The surface this antibody Fv covers is made of a β-strand near the target's N-terminus, the helices that follow it, and a patch extending toward the C-terminal helix. The target is a RelE/ParE family toxin from a type II toxin-antitoxin system of Mobiluncus mulieris. Every structure and outcome here is computed, and none comes from a binding measurement.

Target sequence: MSWEIIFSDEVAAWYQGLDLKTMNKADAVLSLLAEKGNQLRMPHSKALGSGLYELRFDANRVSHRITYVFEPVAKVITLTAFRKQRQNERQEIERARRVQERYLRAREEGKRDD

Starting Fv: VH: QVQLVQSGAEVKKPGSSVKVSCKASGGLFKILATSWVRQAPGQGLEWMGWINPLDGKTNYAQKFQGRVIITADESSNTAYMELNSLKSEDTAVYYCAKMMKLFSPYSANFVAAIDIIWGQGTMVTVSS VL: DIVLTQTPLSLPVSLGDQASISCRSSQSLLDSNGDNNLHWYLQKPGQSPKLLIYKASNRASGVPDRFSGSGSGTDFTLKISRVEAEDLGVYFCSQDDPNYQFTFGAGTKLELK

Binder residues are marked HC (heavy chain) or LC (light chain), and unmarked residues belong to the target. Numbering runs sequentially along each chain and follows no antibody scheme.

At the outset, HC Lys101 and HC Phe103 of CDR-H3 make backbone hydrogen bonds with Phe7 in the target's strand. HC Ile31, HC Leu32, HC Met100 and HC Leu102 gather around that same phenylalanine, while salt bridges join HC Lys101 to Glu4 and LC Lys55 to Asp9. Each step mutates the incumbent, the best design so far, and is judged against it.

The first step combines HC P105G and HC A112S in CDR-H3, and predicted affinity increases. The proline rested against Ala106 and Arg107, whereas the glycine holds no steady contact, and HC position 112 has none before or after. Elsewhere, HC Leu28 gains a backbone hydrogen bond to Asn24. A more flexible loop may let the Fv settle differently, though neither mutation can be credited alone. Both are carried forward.

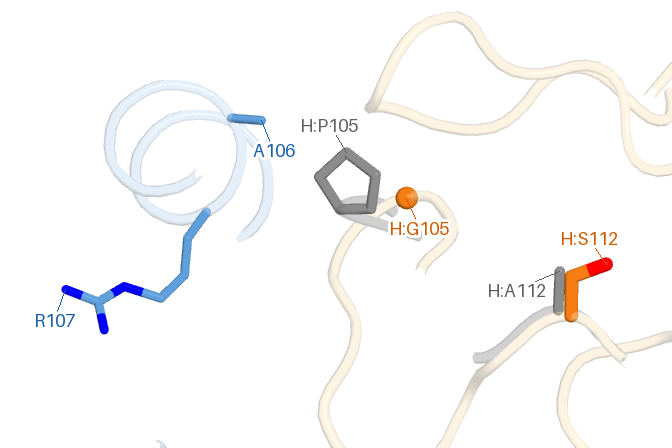
HC P105G and HC A112S beside Ala106 and Arg107, with old side chains in gray, new ones in orange and target residues in blue. Only one of the repeated predictions is pictured each time, with dashes for its possible hydrogen bonds; only those that persist from model to model count as bonds in the text.

With HC L28F and HC K30R in CDR-H1, predicted affinity is essentially unchanged. The arginine does more than the lysine, which only grazed Ser31: it lies against that residue, forms a salt bridge with Glu35 and makes a backbone hydrogen bond to Asp27. The phenylalanine, however, loses the leucine's bond to Asn24. Gain and loss may cancel, and the incumbent stays.

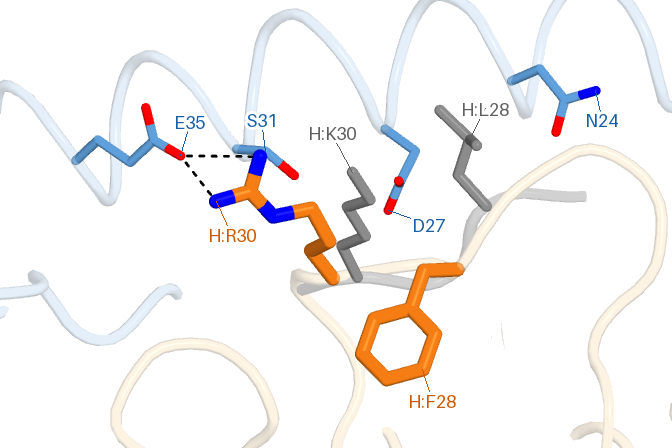
HC K30R and HC L28F with Asn24, Asp27, Ser31 and Glu35.

HC L32F with HC L102G gives a far poorer predicted binder. The new phenylalanine meets Phe7 and Tyr15 just as HC Leu32 did, but glycine cannot replace the packing of HC Leu102 on Phe7. HC Ile31 also comes away from Phe7. Uncovering this aromatic ring is a plausible cause, although crowding by the larger residue in CDR-H1 may contribute.

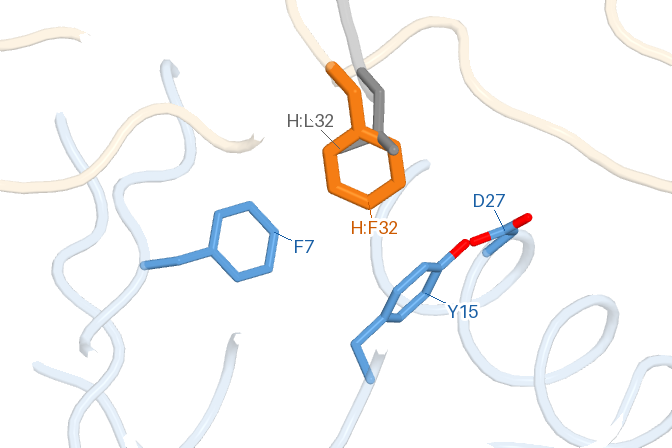
HC L32F with Phe7, Tyr15 and Asp27.

Next come HC K101P and HC L102D, and the variant is far inferior by the score. No reliable complex is predicted, so only the old contacts can guide us. HC Lys101 paired with Glu4 and bonded to the backbone of Phe7. Proline has neither a charge nor a backbone NH, and aspartate would bring a charge to where leucine touched Phe7. Either could undo the pairing with the strand.

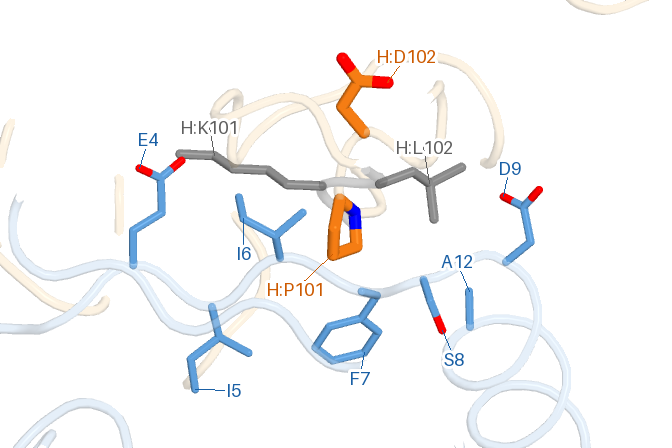
HC K101P and HC L102D with the target stretch from Glu4 to Asp9, and Ala12.

Predicted affinity decreases sharply with HC I31Y and LC K55Y. HC Ile31 fitted against Phe7, Leu30 and Ser31, and LC Lys55 in CDR-L2 supplied the salt bridge to Asp9. Neither tyrosine finds a lasting contact, and the Fv shifts on the target. A hydrophobic fit and a charge pair disappear together, so their costs cannot be separated.

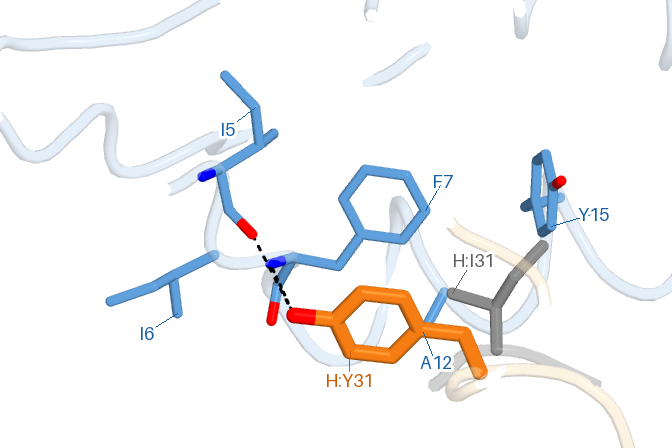
HC I31Y near Ile5, Ile6, Phe7, Ala12 and Tyr15, with the old binder laid onto the new pose.

HC M100L and HC V111G, both in CDR-H3, leave the design about level by the score. Leucine keeps the methionine's contacts with Phe7, Ala12 and Tyr15 and adds Gln16, while glycine gives up the valine's contact with Ile6. This suggests that a similarly sized aliphatic residue can serve at HC position 100, and that HC Val111 is not essential. The incumbent is retained.

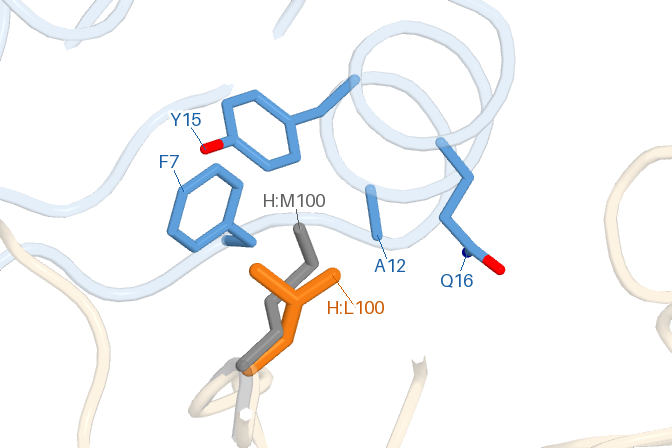
HC M100L with Phe7, Ala12, Tyr15 and Gln16.

Pairing HC M100F with HC I116Q makes a poorer predicted binder. Phenylalanine reaches the same residues as leucine did in the previous step. Glutamine trades the isoleucine's packing on Tyr15 and Gln16 for a hydrogen bond to Gln16. CDR-H1 also loses its backbone bonds to Asn24, and HC Leu32 leaves Tyr15. The new polar contact apparently does not make up for weaker packing around Tyr15.

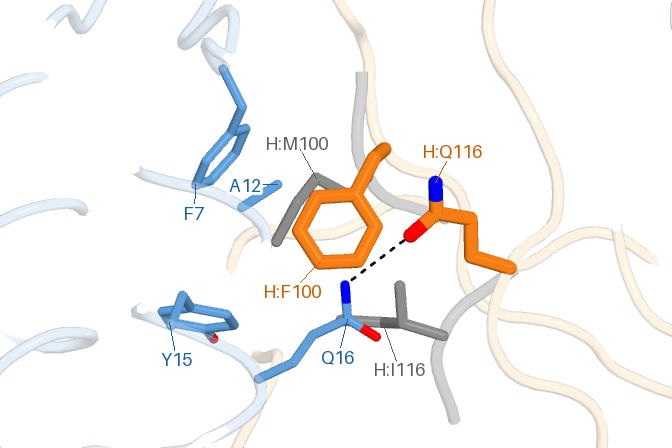
HC M100F and HC I116Q with Phe7, Ala12, Tyr15 and Gln16.

The step that introduces HC G27P, HC M100V and LC S32A is inferior by the score. Proline rests on Asn24, which the glycine only brushed, but neighboring HC Gly26 loses its backbone bond there. Valine holds none of the methionine's contacts, probably because it is too short. LC Ser32 in CDR-L1 was only marginally near Gly110 and Asp113, so the HC mutations are the likelier causes.

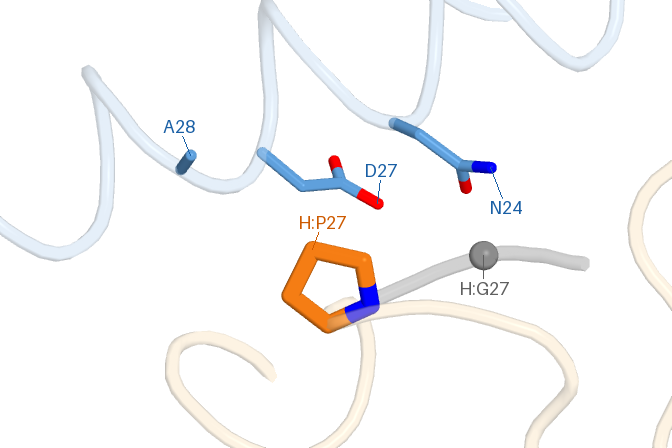
HC G27P near Asn24, Asp27 and Ala28, with the old binder laid onto the new pose.

When HC I31H, HC L32I and HC Y106Q enter together, predicted affinity decreases. Histidine keeps Ser31 and reaches Ala34 but leaves Phe7 and Leu30. The new isoleucine retains Tyr15 while losing Phe7, and glutamine gives up the tyrosine's packing on Arg107 and Gly110. The pose moves, as it did with tyrosine at HC position 31, hinting that this site suits an aliphatic side chain better than a ring.

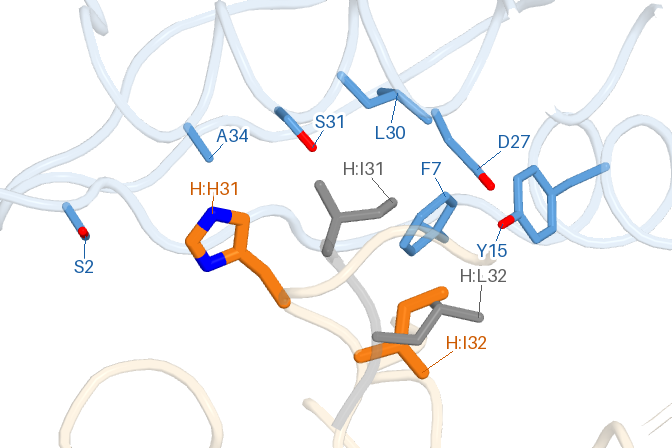
HC I31H and HC L32I with Phe7, Tyr15, Leu30, Ser31 and Ala34.

HC L32V and LC N58T yield a poorer predicted binder. Valine loses Tyr15 and scarcely reaches Phe7, both of which the leucine covered. LC position 58 in CDR-L2 stays at the fringe of Asp9 with either residue. The shorter HC side chain is therefore the more likely explanation, along with CDR-H1 slipping from Met23 and Asn24.

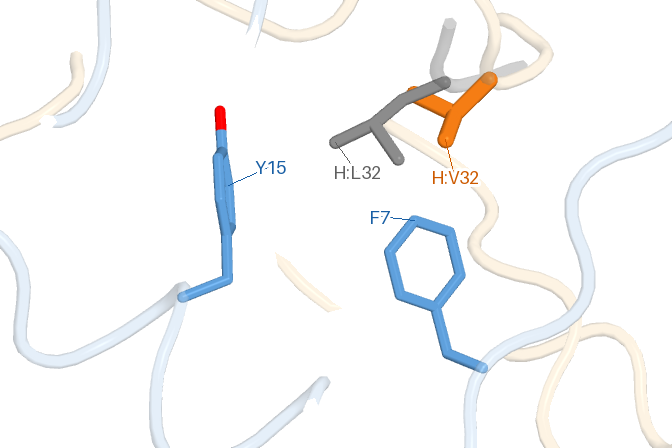
HC L32V with Phe7 and Tyr15.

The combination of HC L28N, HC L32I and HC L102K is far inferior by the score. The model cannot place this variant with confidence, so its contacts are unknown. Of the replaced leucines, the first bonded through the backbone to Asn24 and the others lay against Phe7. As with aspartate earlier, a charge at HC position 102 may be ill suited to that ring, but the mutation is not tested alone.

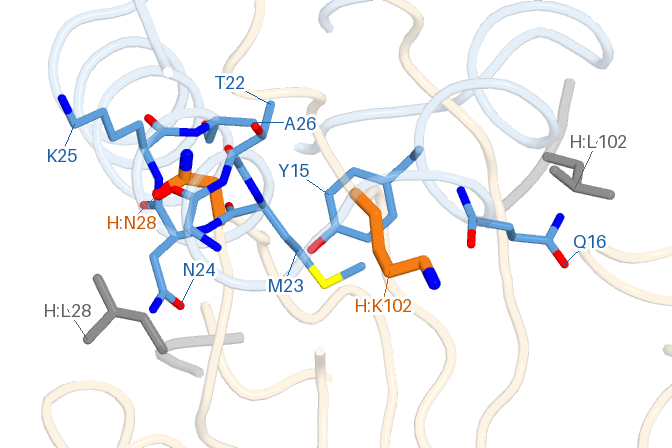
HC L28N and HC L102K with Tyr15, Gln16 and Lys21 through Ala26, the variant laid onto the earlier design's pose.

HC D55S in CDR-H2 and LC D31L in CDR-L1 produce a better predicted binder. The contacts do not explain why: HC position 55 only skims Ser2 with either residue, and LC position 31 has no steady partner. Removing two negative charges might help near a surface bearing Glu4, Asp9 and Glu35, but that is conjecture. This design becomes the incumbent.

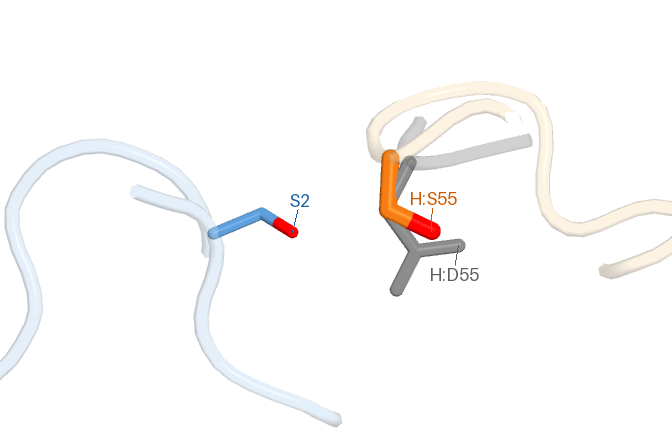
HC D55S beside Ser2.

After HC L54I and HC A108L, predicted affinity holds roughly steady. HC position 54 remains at the margin of Ser2 and Ala34. In CDR-H3, leucine keeps the alanine's contact with Glu71 and adds packing on Lys75 and Arg107, but the backbone bond to Lys75 goes. More contact with these charged side chains brings no evident net gain, and neither mutation is kept.

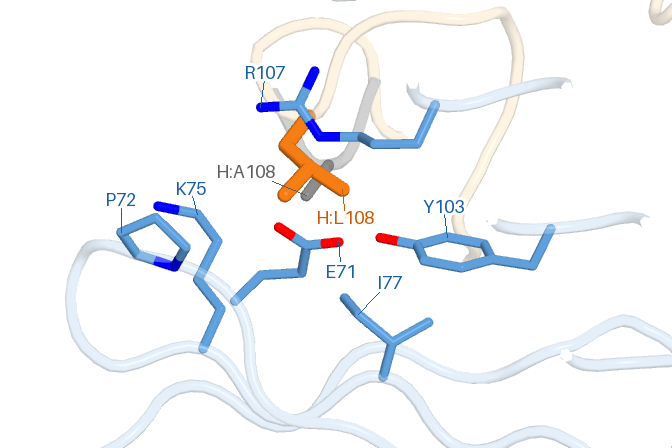
HC A108L with Glu71, Lys75, Ile77, Tyr103 and Arg107.

HC L102I, HC F103L and HC N109Q give a design that is superior by the score. In the current incumbent HC Leu102 has only glancing contacts, whereas isoleucine sits against Phe7 and Ala12. HC Leu103 preserves the backbone bond to Phe7 and the contact with Tyr103, and adds Ile6. Glutamine loses the asparagine's hydrogen bond to Lys75. Closer hydrophobic packing along the strand probably outweighs that loss, perhaps helped by LC Asp35 no longer lying near the like-charged Asp9. All three mutations are carried forward.

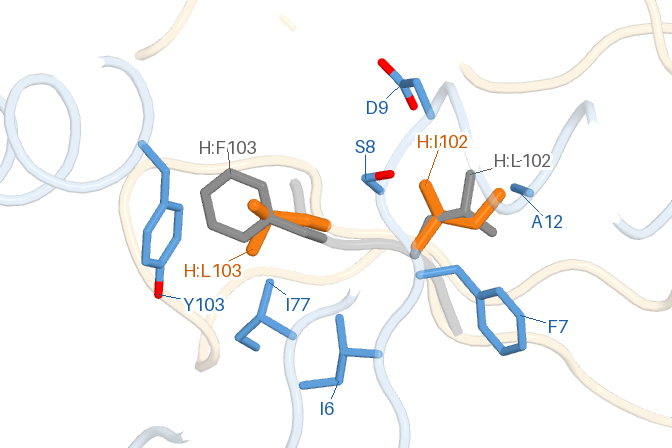
HC F103L and HC L102I with Ile6, Phe7, Ala12, Ile77 and Tyr103.

With HC K30Q and HC K101I, predicted affinity decreases steeply. In this incumbent HC Lys30 forms a salt bridge with Glu35, and HC Lys101 forms one with Glu4. Both vanish: glutamine lies against Asp27 instead, isoleucine keeps only the backbone bond to Phe7, and the pose shifts. Backbone pairing alone seems insufficient, though the step cannot say which charge matters more.

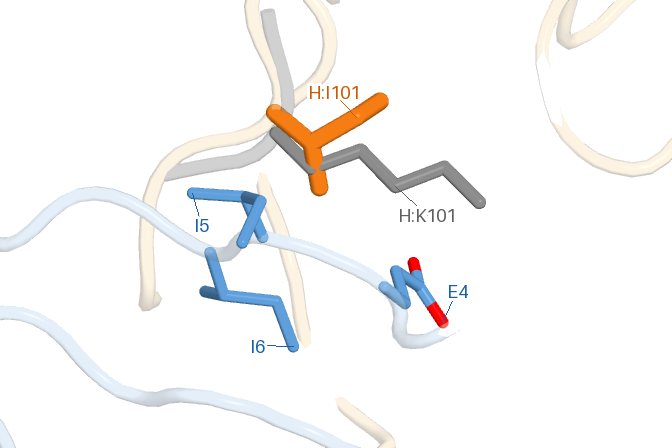
HC K101I with Glu4, Ile5 and Ile6.

The best design overall is thus the incumbent, carrying HC D55S, L102I, F103L, P105G, N109Q and A112S, plus LC D31L. It is a far better predicted binder than the starting Fv, and its interface is modelled with confidence.

Final Fv: VH: QVQLVQSGAEVKKPGSSVKVSCKASGGLFKILATSWVRQAPGQGLEWMGWINPLSGKTNYAQKFQGRVIITADESSNTAYMELNSLKSEDTAVYYCAKMMKILSGYSAQFVSAIDIIWGQGTMVTVSS VL: DIVLTQTPLSLPVSLGDQASISCRSSQSLLLSNGDNNLHWYLQKPGQSPKLLIYKASNRASGVPDRFSGSGSGTDFTLKISRVEAEDLGVYFCSQDDPNYQFTFGAGTKLELK

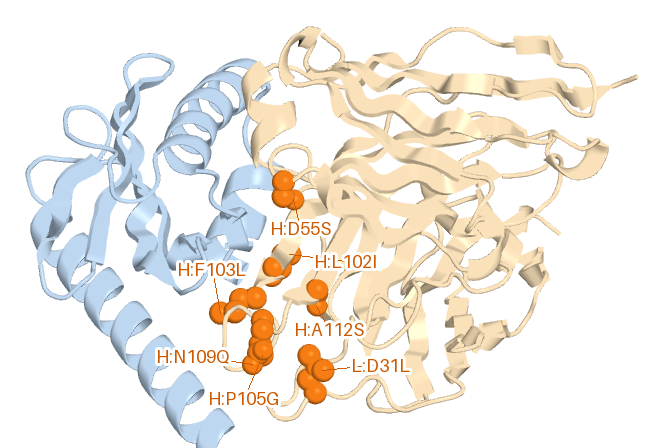
The final complex, with the target in pale blue, the binder in pale orange and side chains that differ from the start as orange spheres.

For this target, the predictions favor aliphatic packing around Phe7, Ala12 and Tyr15, held alongside backbone pairing with the strand. That means isoleucine at HC 31, leucine at HC 32, methionine or leucine at HC 100, isoleucine at HC 102 and HC 116, and leucine at HC 103 reaching Ile6 and Tyr103. Around this core, they favor positive charges facing acids: HC Lys101 at Glu4, lysine or arginine at HC 30 near Glu35, and LC Lys55 at Asp9. Peripheral sites such as HC 54, 108 and 111 appear more forgiving.

The predictions argue against rings at HC 31, valine at HC 32 or 100, proline at HC 101, glycine or a charge at HC 102, and removal of the salt bridges. Since every step changes several residues, these preferences are inferences from combinations, and each remains to be tested singly.